Fitting a minibinder to Vallitalea phosphoglycerate mutase

How do you cover a patch of exposed aromatic rings and methionines when charged side chains lie all around it? Nonpolar groups benefit from being hidden from water, while charges are costly to bury without a partner. This site on the 2,3-diphosphoglycerate-dependent phosphoglycerate mutase of Vallitalea poses both problems at once.

The target sequence, possibly one domain of the enzyme: MNFILIRHGETHANVEKRIYGVSHSPFTDHGKQQIKGILQYIQHKSVDCIYTSPMERTQVMASEMVKHLGVSLEVVYALGEMNYGIFEGLTPDEAMDKYPKEYVLFMKEYEAYVIPNGENSMDFDQRVMSFLDKIKDEEGTCICVTHGGVMRIAVMHLLGLSSEERWHFKIEPGMIMELEYNKGYGRLIHMITPY

The starting design, an 88-residue helical minibinder: QFNMSKSELDDELLELMQKEMKKASSADELEKVMREYEDFLIDELGITEKQFEKKLDKLLKIYEDYKDGKDPVDSFDLDMMFIFIIMR

A model of the two together, with the target as the first chain:
């Protein structure tokens, strides 16, 4: 499978440095320009299907891509960002001030700690990897419209990297990451900002 | 406070360290904060001084890659780097 992974355009929560996964945040004017550049880039790509995270910020982009490409679109819950529960909509400083015990547990026991009203990172990683494993051996090219945390899991998993090595990849809003996976061998082809 | 548990004291030190890390605007400033808390982190993680040096070197290199001009690294990205590189 050839993967075209797309991080949604910049939102106000990104500019405000807020923690968010499941919370709604509208695009900035810069985010709208990023989306325009992404659409111009992918219109020249040979694509067989589009997968999208269930979030409004990804589905809006995916719906516009369908208009240009005329391929199938599927909403995939596994492509959703981590649900940060009680931290949603807070800056890291606000989260530490309001929920100091929970934020400290999040730092100490990240993999196993279930954020109240959220998920743990072990379940987050597993749902993303399980989806990728279902489609990685299929032929063709897919677009995945998703989030930074999901794209870090995808590059780590498909390249066979250790968990901490995902942080070598700076994935900015509006970035496209192109990966190739063939019979147990993954390659990073491109990391681009087409705007 | 005398009646604080070791766990409550350790949690307070992590909170203070986290607040100090966010004030760093360079890899050198981040290193100074990490060095201030070195003995605490070594004890908390049950690691050797040599293992701490490897973790710190990796954190500082990735921090430099994320730095954009004079702006500090995004504080949530820094928290996540700390979690994955130091605490794990």
């Amino acid at each position: 499978m050839n993967f075209i992974l797309i991080r949604h355009g910049e939102t106000h929560a990104n500019v405000e440095k807020r923690i968010y996964g499941v919370s709604h945040s509208p695009f900035t004017d810069h985010g709208k320009q990023q989306i325009k550049g992404i659409l111009q880039y992918i219109q020249h790509k040979s694509v067989d299907c589009i997968y999208t995270s269930p979030m409004e910020r990804t589905q809006v982009m995916a719906s516009e891509m369908v208009k240009h490409l005329g391929v199938s679109l599927e909403v995939v819950y596994a492509l959703g960002e981590m649900n940060y529960g009680i931290f949603e909509g807070l800056t890291p400083d606000e989260a530490m001030d309001k929920y100091p015990k929970e934020y400290v547990l999040f730092m100490k026991e990240y993999e196993a700690y279930v954020i109240p009203n959220g998920e743990n990172s072990m379940d987050f990683d597993q749902r993303v990897m399980s989806f990728l494993d279902k489609i990685k051996d299929e032929e063709g090219t897919c677009i995945c419209v998703t989030h930074g945390g999901v794209m870090r899991i995808a590059v780590m998993h498909l390249l066979g990297l250790s968990s901490e090595e995902r942080w070598h990849f700076k994935i900015e809003p509006g970035m496209i990451m192109e990966l190739e996976y063939n019979k147990g061998y993954g390659r990073l082809i491109h990391m681009i900002t087409p705007y | 406070q005398f009646n604080m548990s070791k766990s409550e004291l350790d949690d307070e030190l992590l909170e203070l360290m986290q607040k100090e890390m966010k004030k760093a605007s360079s890899a050198d400033e981040l290193e100074k904060v990490m060095r201030e808390y070195e003995d605490f982190l070594i004890d908390e993680l049950g690691i050797t001084e040599k293992q701490f040096e490897k973790k710190l070197d990796k954190l500082l290199k990735i921090y430099e890659d994320y730095k954009d001009g004079k702006d500090p690294v995004d504080s949530f990205d820094l928290d996540m780097m700390f979690i994955f590189i130091i605490m794990r």

All structures here are modelled, so every effect on binding is a prediction rather than a measurement. Mutations are always in the binder, and each variant is compared with its parent, the best design so far.

1. Q18S/D68A/S75N/I83V shortens Gln18 and Ile83, which together cover the target's Met96, Phe106, Met107 and Tyr110, and replaces two residues at the fringe of the interface. Predicted binding is greatly reduced, and no reliable bound arrangement emerges. Lost packing may contribute, but no single mutation can be blamed.

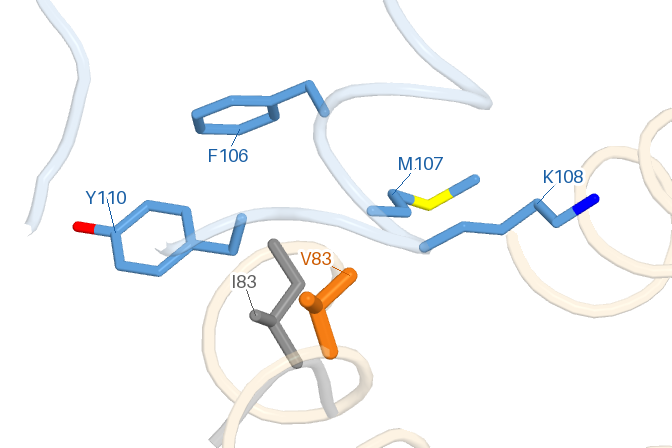
I83V overlaid on the parent's pose, with the old side chain gray, the new one orange, and target residues including Phe106, Met107 and Tyr110 blue. Throughout, dashed lines are the polar contacts of just the one model drawn; the discussion ignores those that don't recur across predictions.

2. Q18M/M80P changes Gln18 along with Met80, which nestles among the target's Phe106, Tyr110 and Trp167. The pair is predicted to be very harmful, leaving the binder's placement uncertain. Proline lacks a backbone NH, so it may disturb helix 4 as well as remove methionine's nonpolar surface.

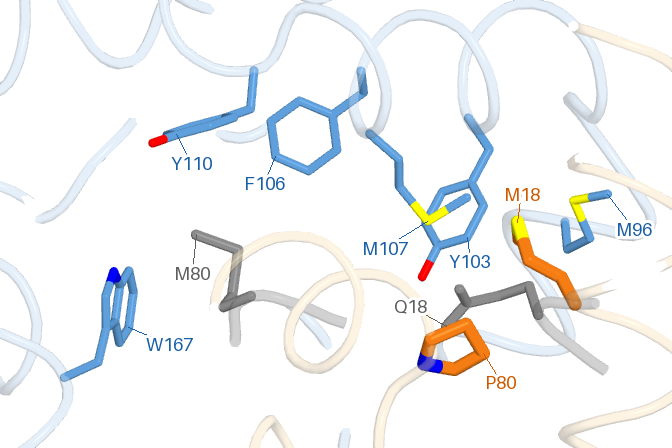
Q18M/M80P with target residues Met96, Phe106, Met107, Tyr110 and Trp167.

3. L14S/Y66G/D77P/F84M replaces Leu14, which rests on the target's Lys108, and three residues around the target's Trp167. The modelled interface deteriorates severely, with no dependable pose. Stripping two rings from the tryptophan is a plausible cause, and glycine and proline may also weaken the helices.

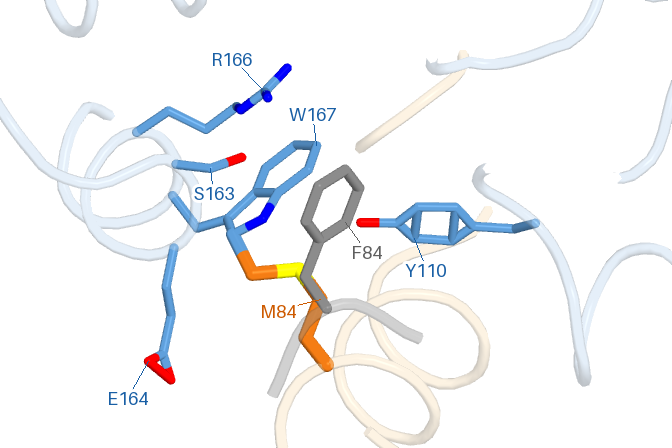
F84M beside the target's Tyr110, Glu164, Arg166 and Trp167.

4. E15T/Y66I alters Glu15, which lies on the target's Met96 near the like-charged Asp97, and Tyr66, which hydrogen bonds to the target's Arg152 and the backbone of Trp167 and Phe169. Predicted binding is reduced. Thr15 still touches Met96 and Ile66 keeps contact with the target's Lys170, but the tyrosine's side-chain hydrogen bonds disappear. That loss probably outweighs new polar contacts from the binder's Asp65 and Asp68.

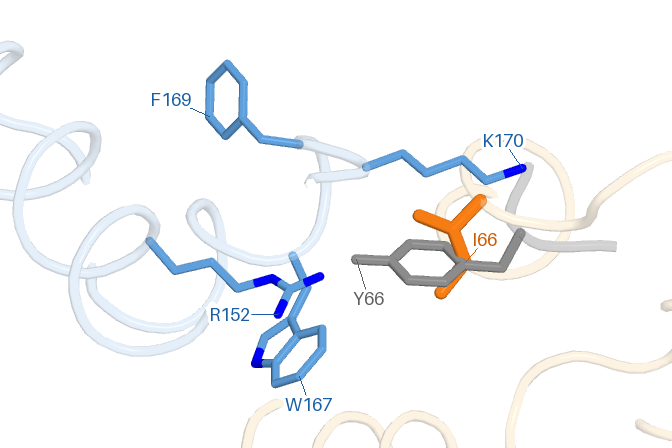
Y66I with the target's Arg152, Trp167, Phe169 and Lys170.

5. D11E/D65E/Y66T/F76R replaces Tyr66 and also Phe76, which sits among the target's Ile19, Tyr84, Pro92 and Phe106. Asp11 pairs with the target's Lys108, while Asp65 is peripheral. Predicted binding drops sharply, and the pose becomes uncertain. A charged arginine probably suits that nonpolar pocket poorly, though losing Tyr66 could matter as much.

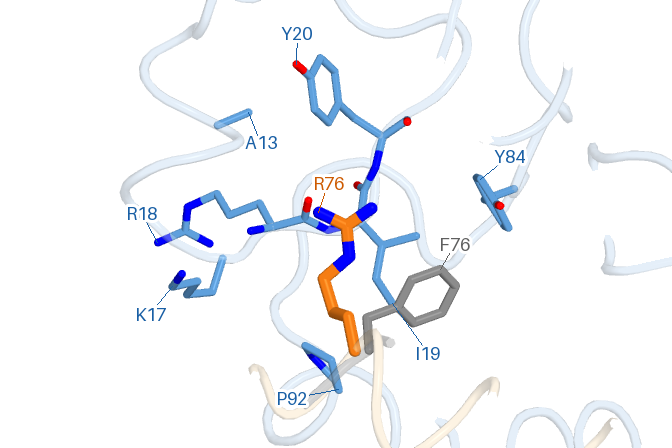
F76R overlaid on the parent's pose, near the target's Ile19, Tyr84 and Pro92.

6. K19R/E44F/I83V/F84H changes Lys19 and Glu44, salt-bridged to the target's Asp97 and Lys108 respectively, and two helix 4 residues touching the target's Tyr110. The modelled interface improves, and this variant becomes the parent. Arg19 keeps its salt bridge and hydrogen bonds to the target's Met96 backbone, Phe44 leans on Lys108, and Val83 gives up contact with the target's Phe106. His84 retains the old ring's packing and adds a hydrogen bond to the target's Trp167. The added hydrogen bonds may explain the gain, but no mutation is tested alone.

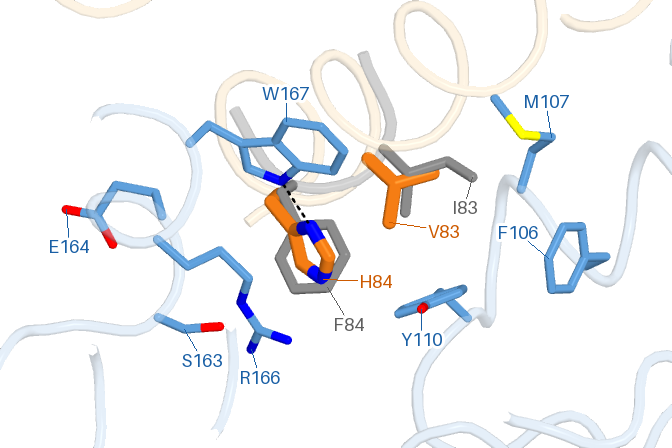
F84H/I83V with the target's Phe106, Met107, Tyr110, Arg166 and Trp167.

7. D74K/M81Q swaps Asp74, which pairs with the target's Lys17, and Met81, which lies against the target's Trp167. Predicted binding is much reduced, with no trustworthy placement. Charge repulsion and a more polar neighbour for the tryptophan are both possible causes.

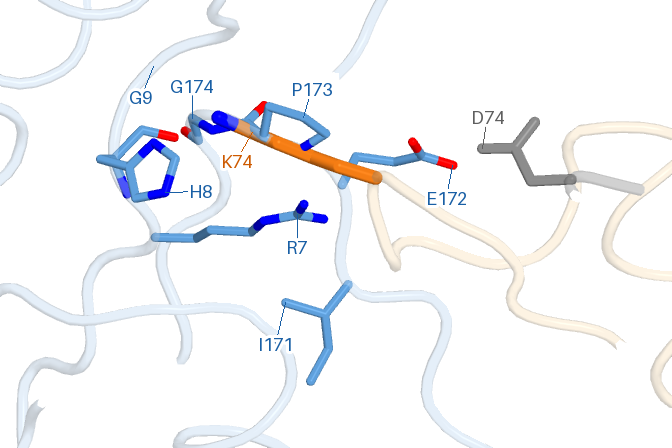
D74K overlaid on the parent's pose, with target residues including Arg7, His8 and Glu172.

8. E15Y/S75P replaces Glu15, now touching the target's Met96 and Val104, and Ser75, beside the target's Pro92. The pair is predicted to be helpful, and both mutations carry forward. Tyr15 hydrogen bonds to the Met96 backbone and extends its packing to the target's Pro100. Pro75 also reaches the target's Lys17, and Arg19 gains a salt bridge to the target's Asp93. A neutral ring likely suits this nonpolar, acid-bordered patch better than glutamate, while proline is often comfortable at the start of a helix, as it is placed here.

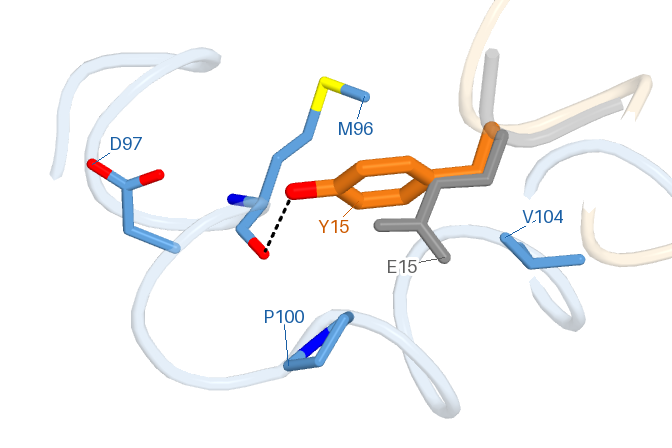
E15Y with the target's Met96, Asp97, Pro100 and Val104.

9. I62E/H84W changes Ile62, which touches the target's Trp167 and His168, and His84, hydrogen bonded to that same tryptophan. The modelled interface deteriorates badly, and no convincing pose remains. Burying a carboxylate may be costly, and tryptophan may be too large for the histidine's space.

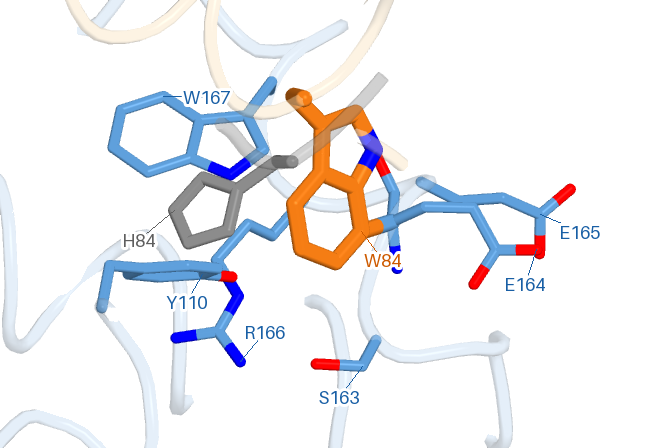
H84W among the target's Tyr110, Glu164, Arg166 and Trp167.

10. Y66F/P75A/F76L/M81Q alters Tyr66 and Met81 beside the target's Trp167, and Pro75 and Phe76 beside its Pro92. Predicted binding is strongly reduced. Phe66 makes no lasting contact and Leu76 loses Pro92, although Ala75 touches more of the target and Gln81 hydrogen bonds to the Trp167 backbone. The disengaged ring suggests that Tyr66 relies on its hydroxyl, though the other mutations may share the cost.

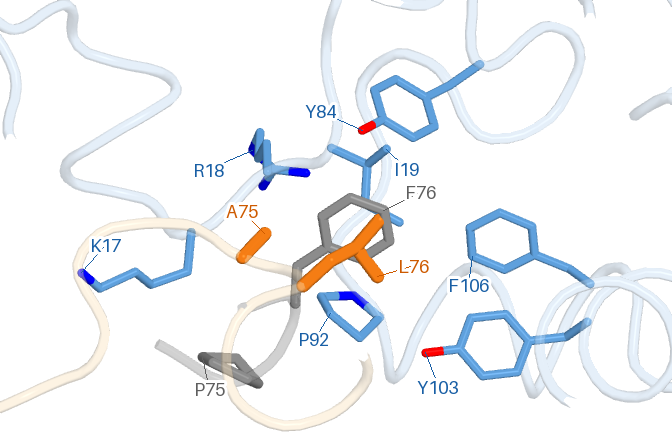
F76L/P75A with the target's Lys17, Ile19, Tyr84, Pro92 and Phe106.

11. F44I/M81N replaces Phe44, on the target's Lys108, and Met81, on its Trp167. This is predicted to be highly harmful. The binder adopts a different pose in which neither new residue keeps a consistent contact. Every polar replacement of Met81 has fared poorly, hinting at a need for nonpolar character, but each came with other mutations.

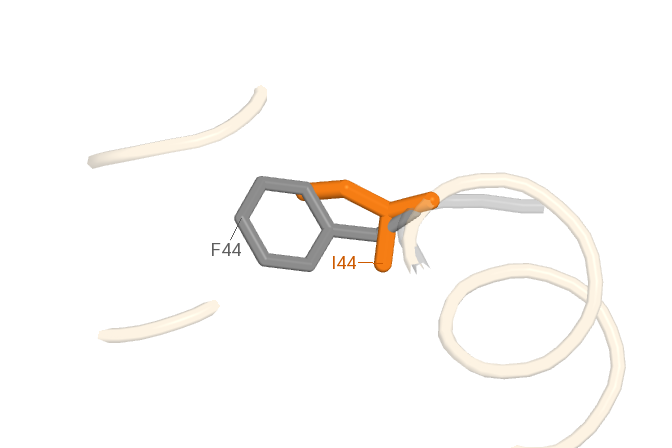
F44I with the parent laid onto the variant's pose, and no target residue near enough to draw.

12. D11Y/M80W/V83K/I85K changes Asp11, paired with the target's Lys108, along with Met80 and Val83, both on its Tyr110, and the peripheral Ile85. Predicted binding falls steeply, without a reliable pose. The mutations remove an acid from a salt bridge and put bulk and charge on a nonpolar face, any of which could be responsible.

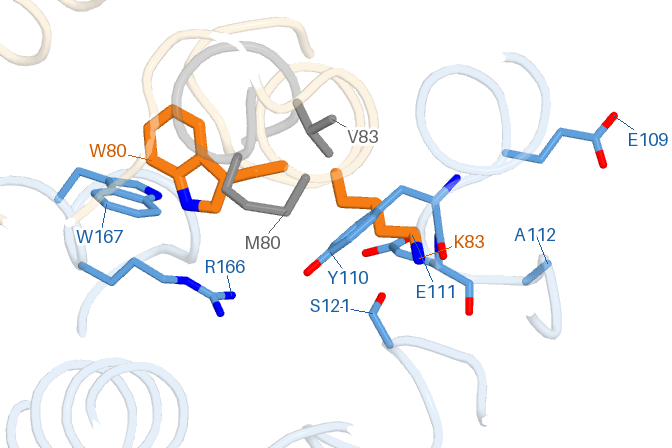
M80W/V83K overlaid on the parent's pose, near the target's Tyr110, Glu111, Arg166 and Trp167.

13. Y15E/P75A/V83I/H84F restores the starting residues at Tyr15, on the target's Met96, and at Val83 and His84, on its Tyr110. It also replaces Pro75, beside the target's Lys17 and Pro92. The modelled interface deteriorates. Glu15 and Phe84 lack their predecessors' hydrogen bonds and Ala75 loses Lys17, while Ile83 regains the target's Phe106. Extra packing along helix 4 apparently cannot make up for the losses.

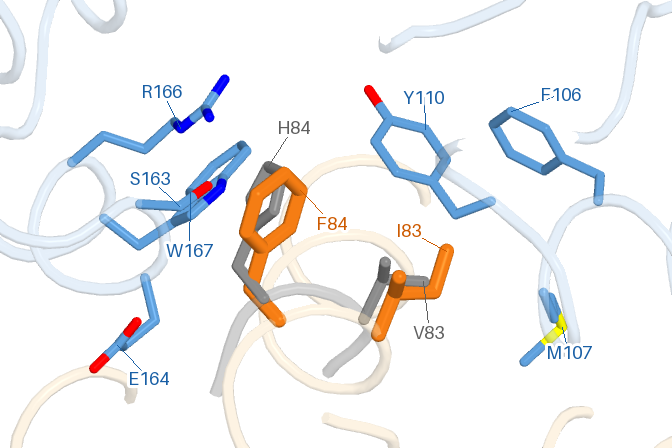
H84F/V83I with the target's Phe106, Tyr110, Glu164 and Trp167.

14. S7D/R19Y/F76Y/V83P replaces the marginal Ser7, Arg19 at the target's Asp93 and Asp97, Phe76 in its pocket, and Val83 on the target's Met107 and Tyr110. The combination is predicted to be very harmful, and the binder has no clear placement. Lost salt bridges, a crowded hydroxyl and a proline within helix 4 are all plausible reasons.

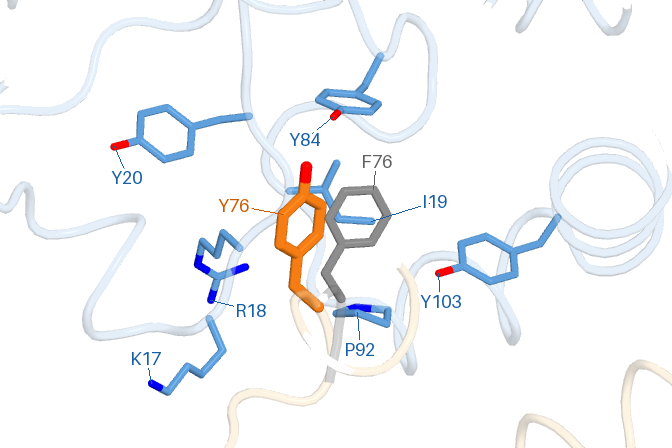
F76Y overlaid on the parent's pose, beside the target's Ile19, Tyr84 and Pro92.

15. D79K/I85L changes Asp79, hydrogen bonded to the target's Tyr103, and Ile85, which only grazes the target's Glu164. Predicted binding is greatly reduced, and the pose is again uncertain. The charge reversal seems the likelier cause, since lysine cannot accept a hydrogen bond as aspartate does.

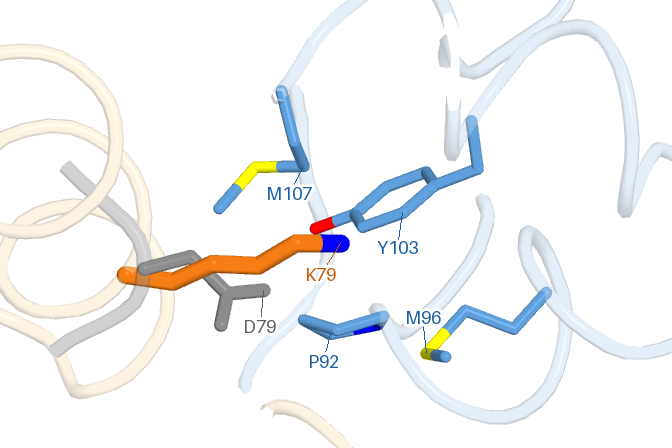
D79K overlaid on the parent's pose, with the target's Pro92, Met96, Tyr103 and Met107.

The best design is variant 8, which carries E15Y/K19R/E44F/S75P/I83V/F84H. Its predicted binding is greatly improved over the start, and its interface is modelled with confidence.

Its sequence: QFNMSKSELDDELLYLMQREMKKASSADELEKVMREYEDFLIDFLGITEKQFEKKLDKLLKIYEDYKDGKDPVDPFDLDMMFVHIIMR

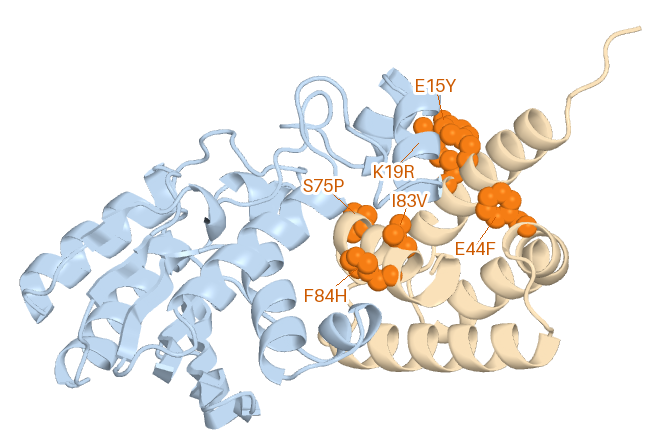
The final complex, with the target pale blue, the binder pale orange, and side chains that differ from the start as orange spheres.

The predictions favor a largely nonpolar face on binder helix 4: Phe76 in the pocket by the target's Ile19 and Phe106, and Met80, Met81 and Val83 across the target's Met107, Tyr110 and Trp167. The binder's Ile62 helps enclose that tryptophan, and Pro75 fits at the start of the helix.

Around this core, they favor rings that both pack and hydrogen bond, namely the binder's Tyr15, Tyr66 and His84, along with Asp79 facing the target's Tyr103. At the rim, the binder's Arg19 complements the target's Asp93 and Asp97, while its Asp11 and Phe44 meet the target's Lys108.

Because the mutations came in groups, the warnings are inferences. The predictions argue against charge or extra bulk in the core, polar residues at binder position 81, prolines deeper in helix 4, lysines in place of the binder's Asp74 or Asp79, and losing the hydroxyl of its Tyr66.